Designing a nanobody against a bacterial DUF4258 protein

The target is a bacterial DUF4258 domain-containing protein, possibly just one domain of it. Its binding site lies mostly on strands, with some neighbouring loops, and mixes aromatic, aliphatic and charged side chains.

Target sequence: MKIQYSKHALAKIEERKIDKTLIERVLINAELTFYDIVNRTFVGISKVKIQEFETNLVVVYTKSEENFKIVTVYPCKNIEKEIKAKEKNRWIRI

Starting nanobody (VHH): DVQLQASGGGSVQAGGSLRLSCVASQNVQDVIFMGWYRQVPGSQRERVALILTMIPHNAGSVEGRFTISRDNAKNSIYLQMNNLKPEDSAVYYCRAVRNGDYWGQGTQVTVSS

A model of the two together, with the target as the first chain:
Amino acid sequence: MKIQYSKHALAKIEERKIDKTLIERVLINAELTFYDIVNRTFVGISKVKIQEFETNLVVVYTKSEENFKIVTVYPCKNIEKEIKAKEKNRWIRI
Amino acid sequence: DVQLQASGGGSVQAGGSLRLSCVASQNVQDVIFMGWYRQVPGSQRERVALILTMIPHNAGSVEGRFTISRDNAKNSIYLQMNNLKPEDSAVYYCRAVRNGDYWGQGTQVTVSS
């Protein structure tokens, strides 16, 4: 498994102090996975702990065979609201 | 739009094998992914196997017993199911995602002890 990070993703990881091992865990075993038909990206989501706070980590990526490219990452506290908004016309649940 | 026709289900004894087929009504070389899902009454659909043109994601080996494959010339995907167990009994649905989300009608798989 080969993982590359976009410049934008690296900036978000540093800004939010996200451990890259959490991102790798989401890529391997996401609790939820969607496909974003607007961005043409996969979206992996898992509950994680960042600096003592429980949250959902959203990992936006493209994938080709065994290669992943992380486009962006973000924590999302109210994941149910995010999913409800995005599933209407952009995220297809896998 | 794409129509999917699933077939190949049936009844088998535990340890047996089945091969499911899903034929698309149109050329599907440009799909984002195709896959197989299953559902028992009272539960949500469960992903079984997935195939992408470029990206394997949770490549759908159920304990190494199931294998998904694709034949672009026939606009078809297949699910080879070996060493079947009673808990594999379900309706199996094929799915394609392209410019929308398309599902086959399902095919029943019943595995008896």
């Amino acid at each position: 498994m080969k993982i590359q990070y976009s410049k934008h993703a690296l900036a978000k990881i540093e800004e939010r102090k996200i451990d890259k091992t959490l991102i790798e865990r989401v890529l391997i075993n996401a609790e939820l996975t969607f496909y974003d038909i607007v961005n043409r990206t996969f979206v992996g989501i898992s509950k994680v702990k960042i600096q003592e706070f429980e949250t959902n980590l959203v990992v936006v990526y493209t994938k080709s065979e065994e290669n992943f490219k992380i486009v962006t990452v973000y924590p999302c506290k109210n994941i149910e609201k995010e999913i409800k908004a995005k599933e209407k016309n952009r995220w297809i649940r896998i | 739009d794409v129509q999917l026709q699933a077939s190949g289900g049936g009844s088998v004894q535990a340890g047996g094998s089945l091969r499911l087929s899903c034929v698309a009504s149109q050329n599907v070389q440009d799909v984002i992914f195709m896959g197989w899902y299953r559902q028992v009454p009272g539960s949500q659909r469960e992903r079984v196997a997935l195939i992408l043109t470029m990206i394997p994601h949770n490549a759908g080996s159920v304990e190494g017993r199931f294998t998904i494959s694709r034949d672009n010339a026939k606009n078809s995907i297949y699910l080879q199911m070996n060493n079947l167990k009673p808990e594999d009994s379900a309706v199996y649905y094929c799915r394609a995602v392209r410019n929308g989300d398309y599902w086959g009608q399902g095919t029943q798989v019943t595995v008896s002890s």

Every structure here is a model, and every verdict on binding comes from computed interface scores rather than experiments. Residues are numbered sequentially along each chain, not by an antibody scheme.

In the starting model, the nanobody's Ile32 rests on target Tyr35, Leu52 on Phe42, Phe33 and Leu50 on Ile94, and Val97 and Asp101 on Ile92. Its Arg47 and Arg95 hydrogen-bond to the backbones of target Ile94 and Arg93, respectively, and His57 bonds to Lys63. All mutations are in the nanobody, and each mutant is built from and compared with the current lead, initially this design.

1. Q: What do T53E and I55T do in CDR2? A: The mutant scores about level with the current lead and is not kept. Thr53 has no lasting contact, whereas Glu53 hydrogen-bonds to target Tyr35 and forms a salt bridge with Arg40. Thr55 loses Ile55's faint contact with target Lys63 and Glu65. The pose shifts, adding hydrophobic contacts but separating Asp101 from target Ile92, so gains and losses may cancel.

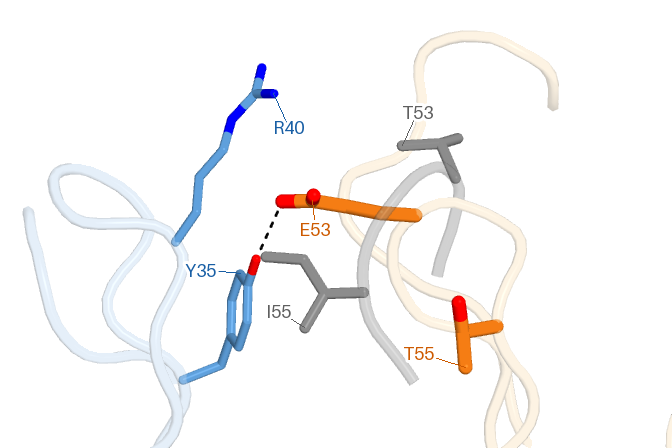
T53E and I55T near target Tyr35 and Arg40, with the old binder overlaid on the new pose, old side chains gray, new ones orange and target residues blue. The close-ups each come from a single predicted structure, whose polar contacts are dashed; a bond that most other predictions lack is treated as absent in the text.

2. Q: How does M54S, in CDR2, fare? A: It scores above the starting design and becomes the current lead. Neither methionine nor serine holds a contact with the target, so the contacts do not explain the gain. A small polar residue may simply suit this loop better.

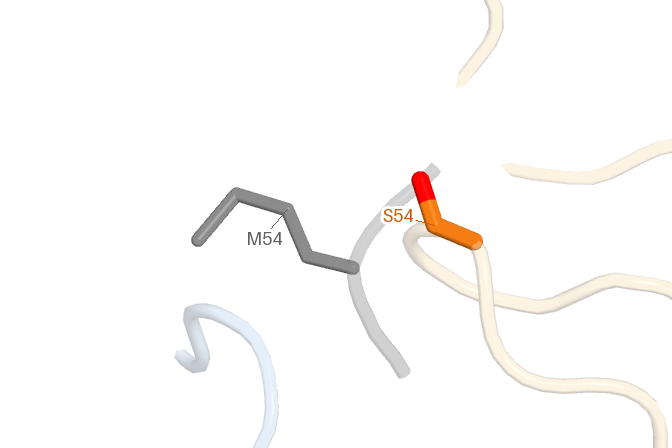
M54S, with the old binder overlaid on the new pose and no target residue near enough to draw.

3. Q: What follows from T53N in CDR2 with V97I in CDR3? A: The predicted binding is essentially unchanged, and the current lead stays. Thr53 now lies against target Phe42; Asn53 keeps that contact and reaches Lys63, hydrogen-bonding to its backbone. Ile97 extends valine's contact with target Ile92 to Tyr35 and Ile94. Extra contacts need not make a better design.

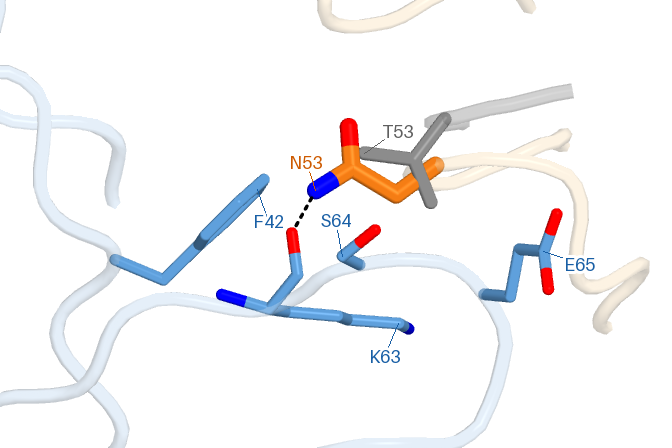
T53N beside target Phe42, Lys63, Ser64 and Glu65.

4. Q: What about L52W in CDR2 with R95E in CDR3? A: The pair is expected to hurt badly and is dropped. Leu52 sits on target Phe42 and Arg95 bonds to the Arg93 backbone, but the mutant has no reliable pose. Tryptophan adds bulk, and glutamate cannot donate arginine's hydrogen bond; either could be responsible.

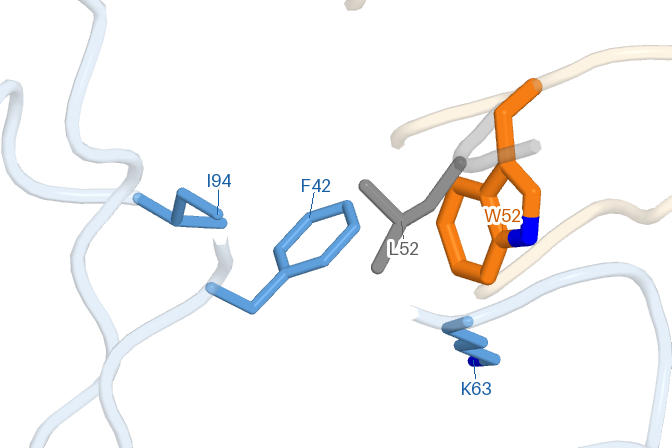
L52W overlaid on the earlier pose, near target Phe42, Lys63 and Ile94.

5. Q: How do T53E and P56I work together in CDR2? A: This mutant scores below the current lead, which stays. It replaces the threonine on target Phe42 and a proline with no stable contact, and its placement is uncertain. Losing proline's rigidity could matter, but the two effects cannot be separated.

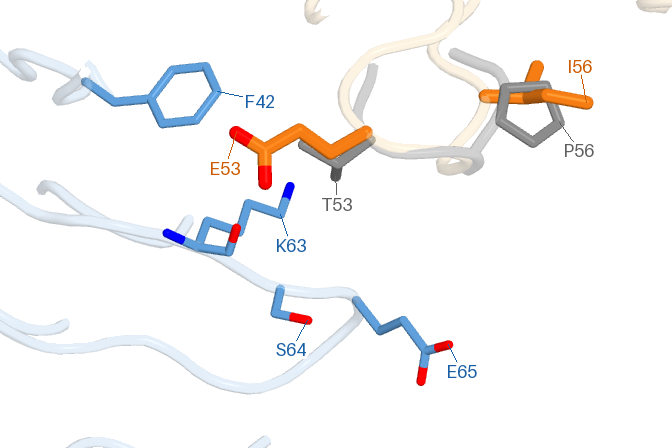
T53E and P56I overlaid on the earlier pose, near target Phe42, Lys63, Ser64 and Glu65.

6. Q: What happens with V28I in CDR1 and L52V in CDR2? A: Together they are expected to hurt, so neither is kept. Val28 has no regular target partner, while Leu52 touches Phe42. Both swaps are chemically mild, yet the model cannot place the mutant with confidence, leaving the cause open.

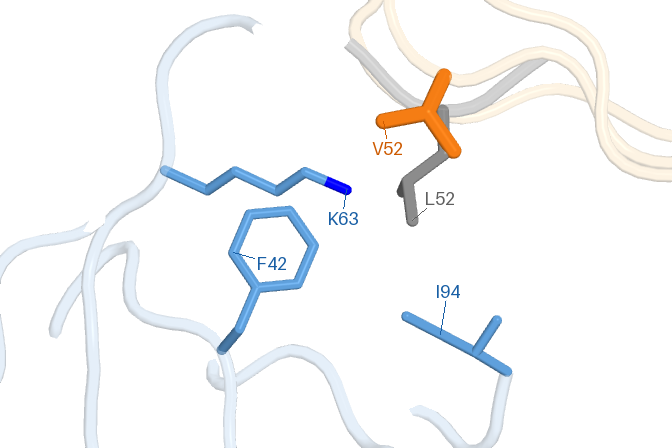
L52V overlaid on the earlier pose, near target Phe42, Lys63 and Ile94.

7. Q: What do R95W and G100V do in CDR3? A: The mutant falls far below the current lead and is set aside. Arg95 bonds to target Arg93's backbone, and Gly100 just grazes Ile92; no dependable pose emerges once they are replaced. A rigid ring may be a poor substitute for arginine, and valine may restrict a loop shape that glycine allows.

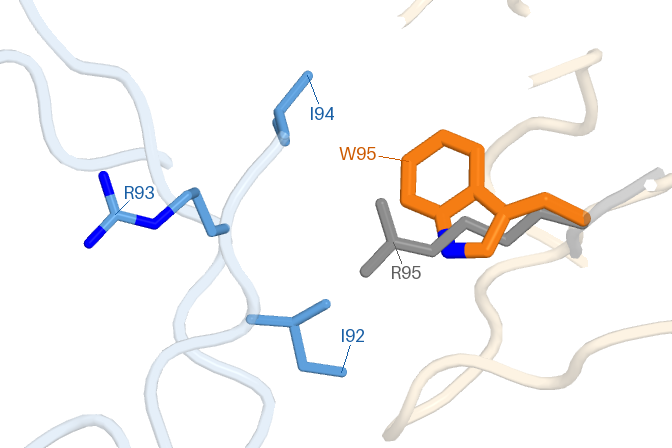
R95W overlaid on the earlier pose, near target Ile92, Arg93 and Ile94.

8. Q: How does I32Y in CDR1 fare with D101Y in CDR3? A: A large loss in binding is predicted, and the current lead holds. Ile32 nestles against target Tyr35 and Phe42, and Asp101 against Ile92. The tyrosines might crowd these surfaces, though the mutant's pose is too uncertain to tell.

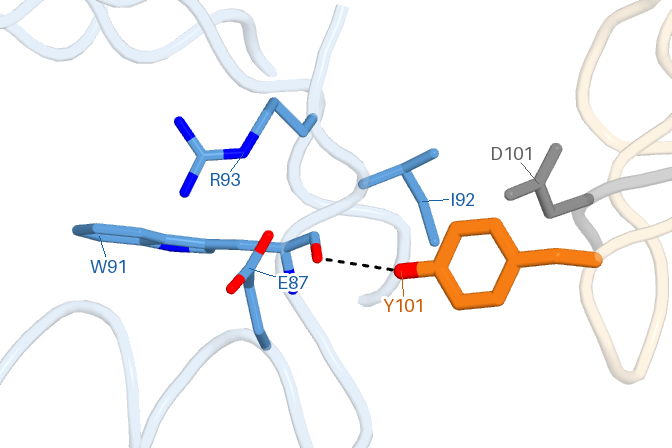
D101Y near target Glu87, Trp91, Ile92 and Arg93.

9. Q: What comes of F33D in CDR1 with R95G in CDR3? A: The mutant scores below the current lead and is discarded. Aspartate puts a charge where Phe33 meets the hydrophobic target Ile94, and glycine removes the side chain that bonds to Arg93's backbone. Either could explain why no clear pose is found.

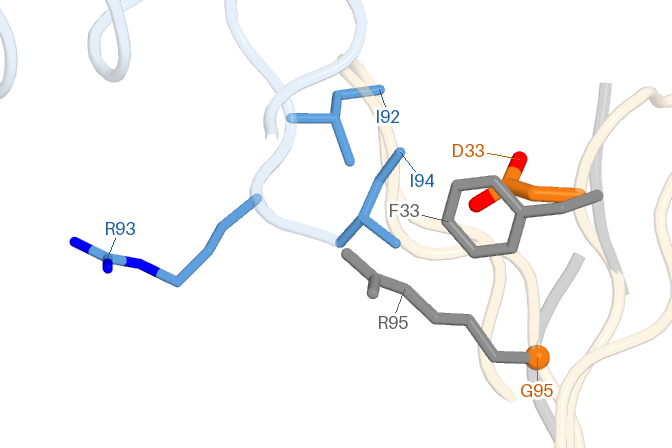
F33D and R95G overlaid on the earlier pose, near target Ile92, Arg93 and Ile94.

10. Q: And F33L in CDR1 with T53R in CDR2? A: This pair is expected to help, and the mutant becomes the current lead. Leu33 only brushes target Ile92 and Ile94, where phenylalanine leaned on Ile94. Position 53 leaves target Phe42, and its arginine bonds to the Ile37 backbone and lies against Arg40 despite their like charges. In the shifted pose, Ile32 trades target Phe42 for Ile37 and Ile92, Arg47 settles against Ile94, and Asp101 leaves Ile92. The new seating may explain the gain, but neither mutation can claim it alone.

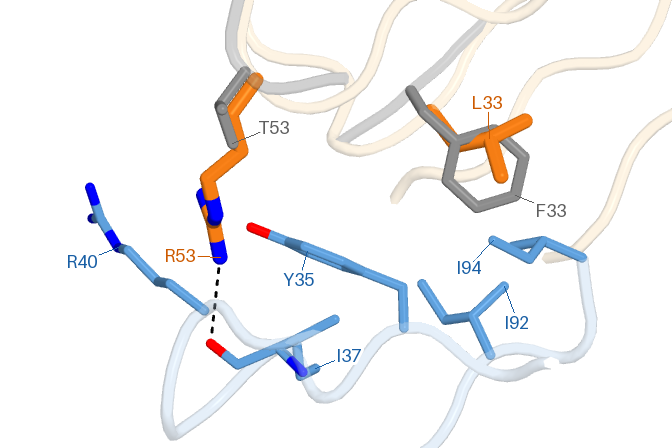
T53R and F33L near target Tyr35, Ile37, Arg40, Ile92 and Ile94, with the old binder overlaid on the new pose.

11. Q: What does L52Y do in CDR2? A: It scores below the current lead and is not retained. Leu52 now touches both target Tyr35 and Phe42, whereas tyrosine contacts Phe42 and Lys63. The pose shifts and, despite some new contacts, Ile32 loses target Ile37 and Ile92, and Arg47 no longer rests against Ile94. The ring appears too large for the previous seating.

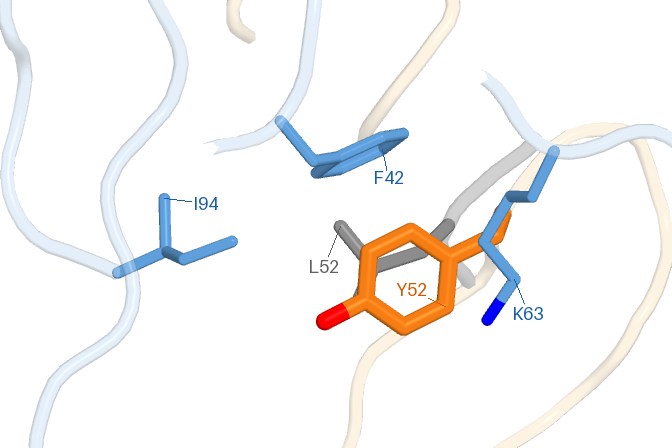
L52Y near target Phe42, Lys63 and Ile94, with the old binder overlaid on the new pose.

12. Q: How does R95D, in CDR3, compare? A: It is expected to hurt severely, so Arg95 stays. Aspartate is short, negative and unable to donate the hydrogen bond to target Arg93's backbone, and the mutant has no trustworthy pose. This single change suggests that the arginine anchors the interface.

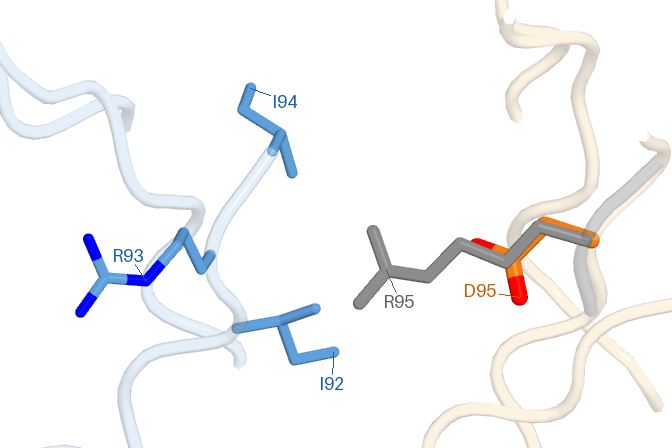
R95D overlaid on the earlier pose, near target Ile92, Arg93 and Ile94.

13. Q: What happens with L52V alone in CDR2? A: The mutant scores above the current lead and replaces it. Valine keeps leucine's contacts with target Tyr35 and Phe42, while Ile55 gains Phe42 and Lys63, and Pro56's backbone bonds to Lys63. Arg47's packing on target Ile94 and Arg53's bond to Ile37 are lost. The shorter side chain may let CDR2 settle closer. Mutant 6 also carried L52V, but with V28I and different residues at 33 and 53, so context seems to matter.

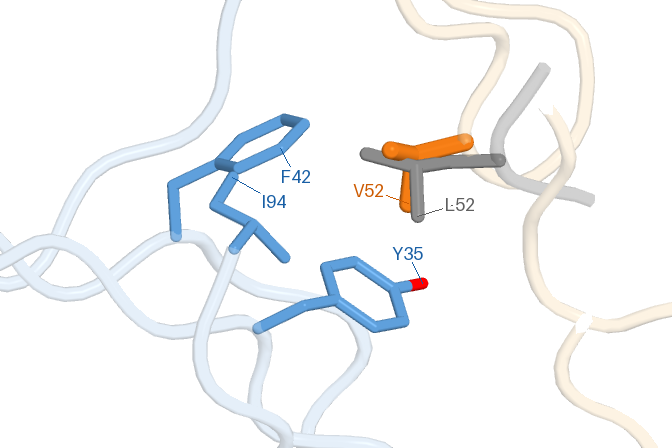
L52V beside target Tyr35, Phe42 and Ile94.

14. Q: What is the effect of R95I in CDR3? A: It is expected to hurt and is left behind. The bond to target Arg93's backbone disappears, and Ile95 meets Tyr35 in a different pose. Hydrophobic contact apparently cannot replace what arginine supplies.

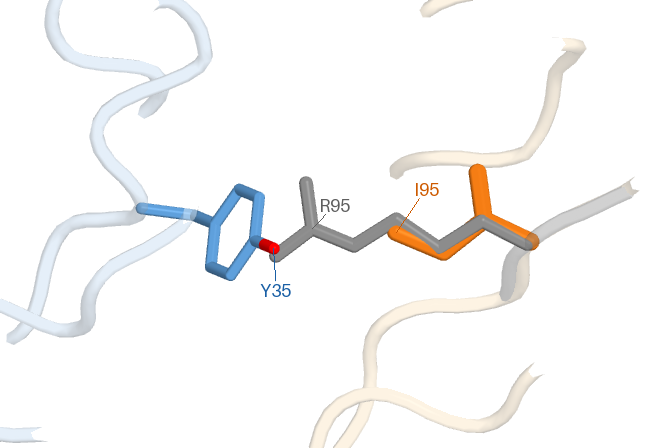
R95I near target Tyr35, with the old binder overlaid on the new pose.

15. Q: How do L33F in CDR1 and V52S in CDR2 fare? A: They score below the current lead, and both are dropped. Phe33 firms up leucine's light contact with target Ile94, but Ser52 loses valine's hold on Tyr35 and Phe42. The pose shifts: Ser54 and Asp101 gain contacts, while Ile32 loses target Ile37 and Ile92, and the nanobody's Tyr37 loses Ile94. Serine may be too small and polar for the aromatic patch, though Phe33 could share the blame.

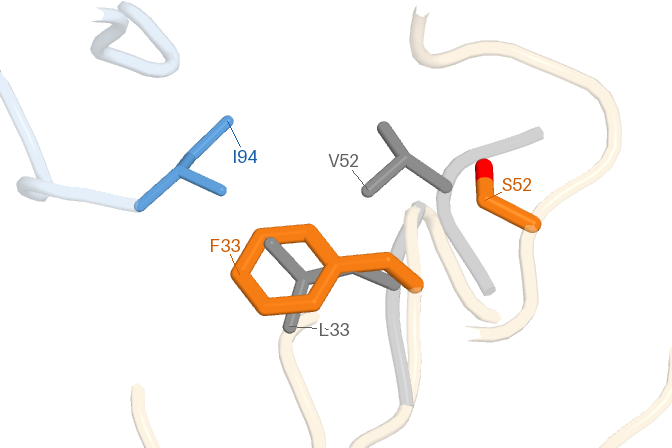
L33F and V52S near target Ile94, with the old binder overlaid on the new pose.

16. Q: What do P56I and H57L do in CDR2? A: The pair is expected to help and gives a new current lead. Pro56's backbone bond to target Lys63 gives way to a faint contact from isoleucine. Leu57 keeps histidine's contacts with target Phe42 and Lys63 but loses Ile94 and a hydrogen bond to Tyr61. Leucine may suit the ring and lysine's hydrocarbon stem, but the contacts do not clearly explain the gain or assign it to either mutation.

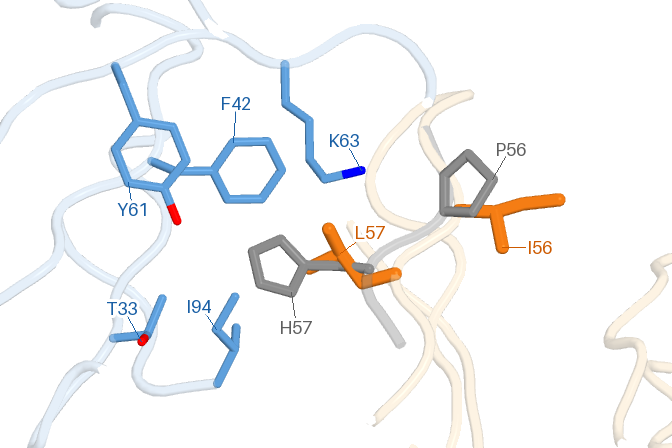
H57L and P56I near target Thr33, Phe42, Tyr61, Lys63 and Ile94.

Mutant 16 is the best design overall, carrying F33L, L52V, T53R, M54S, P56I and H57L. It scores far above the start, with a confidently predicted interface.

Final nanobody: DVQLQASGGGSVQAGGSLRLSCVASQNVQDVILMGWYRQVPGSQRERVALIVRSIILNAGSVEGRFTISRDNAKNSIYLQMNNLKPEDSAVYYCRAVRNGDYWGQGTQVTVSS

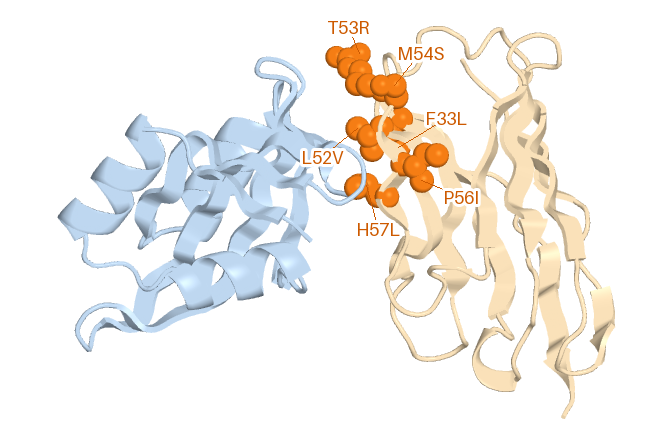
The final complex, with the target pale blue, the binder pale orange and side chains that differ from the start as orange spheres.

For this target, the predictions favor aliphatic packing flanked by arginines that bond to the backbone. Nanobody Arg95, bonded to target Arg93, has the strongest support, since every mutant replacing it scores lower. Arg47 bonds similarly to target Ile94, and Leu50 packs there, though neither is varied. Ile32 covers target Tyr35, Ile37 and Ile92, and Val97 also meets Ile92. In CDR2, the models favor a compact hydrophobic Val52 against target Tyr35 and Phe42, with Ile55 and Leu57 on Phe42 and Lys63.

Ser54 helps without a contact, while Leu33, Arg53, Ile56 and Leu57 are supported only in their pairs. Arg53 ends up hydrogen-bonded to target Tyr35, and like charges appear tolerated between it and target Arg40, and between nanobody Glu63 and target Glu66. The predictions argue against replacing Arg95 or putting a large ring at 52 and, less certainly, against serine at 52, aspartate at 33 or tyrosines at both 32 and 101.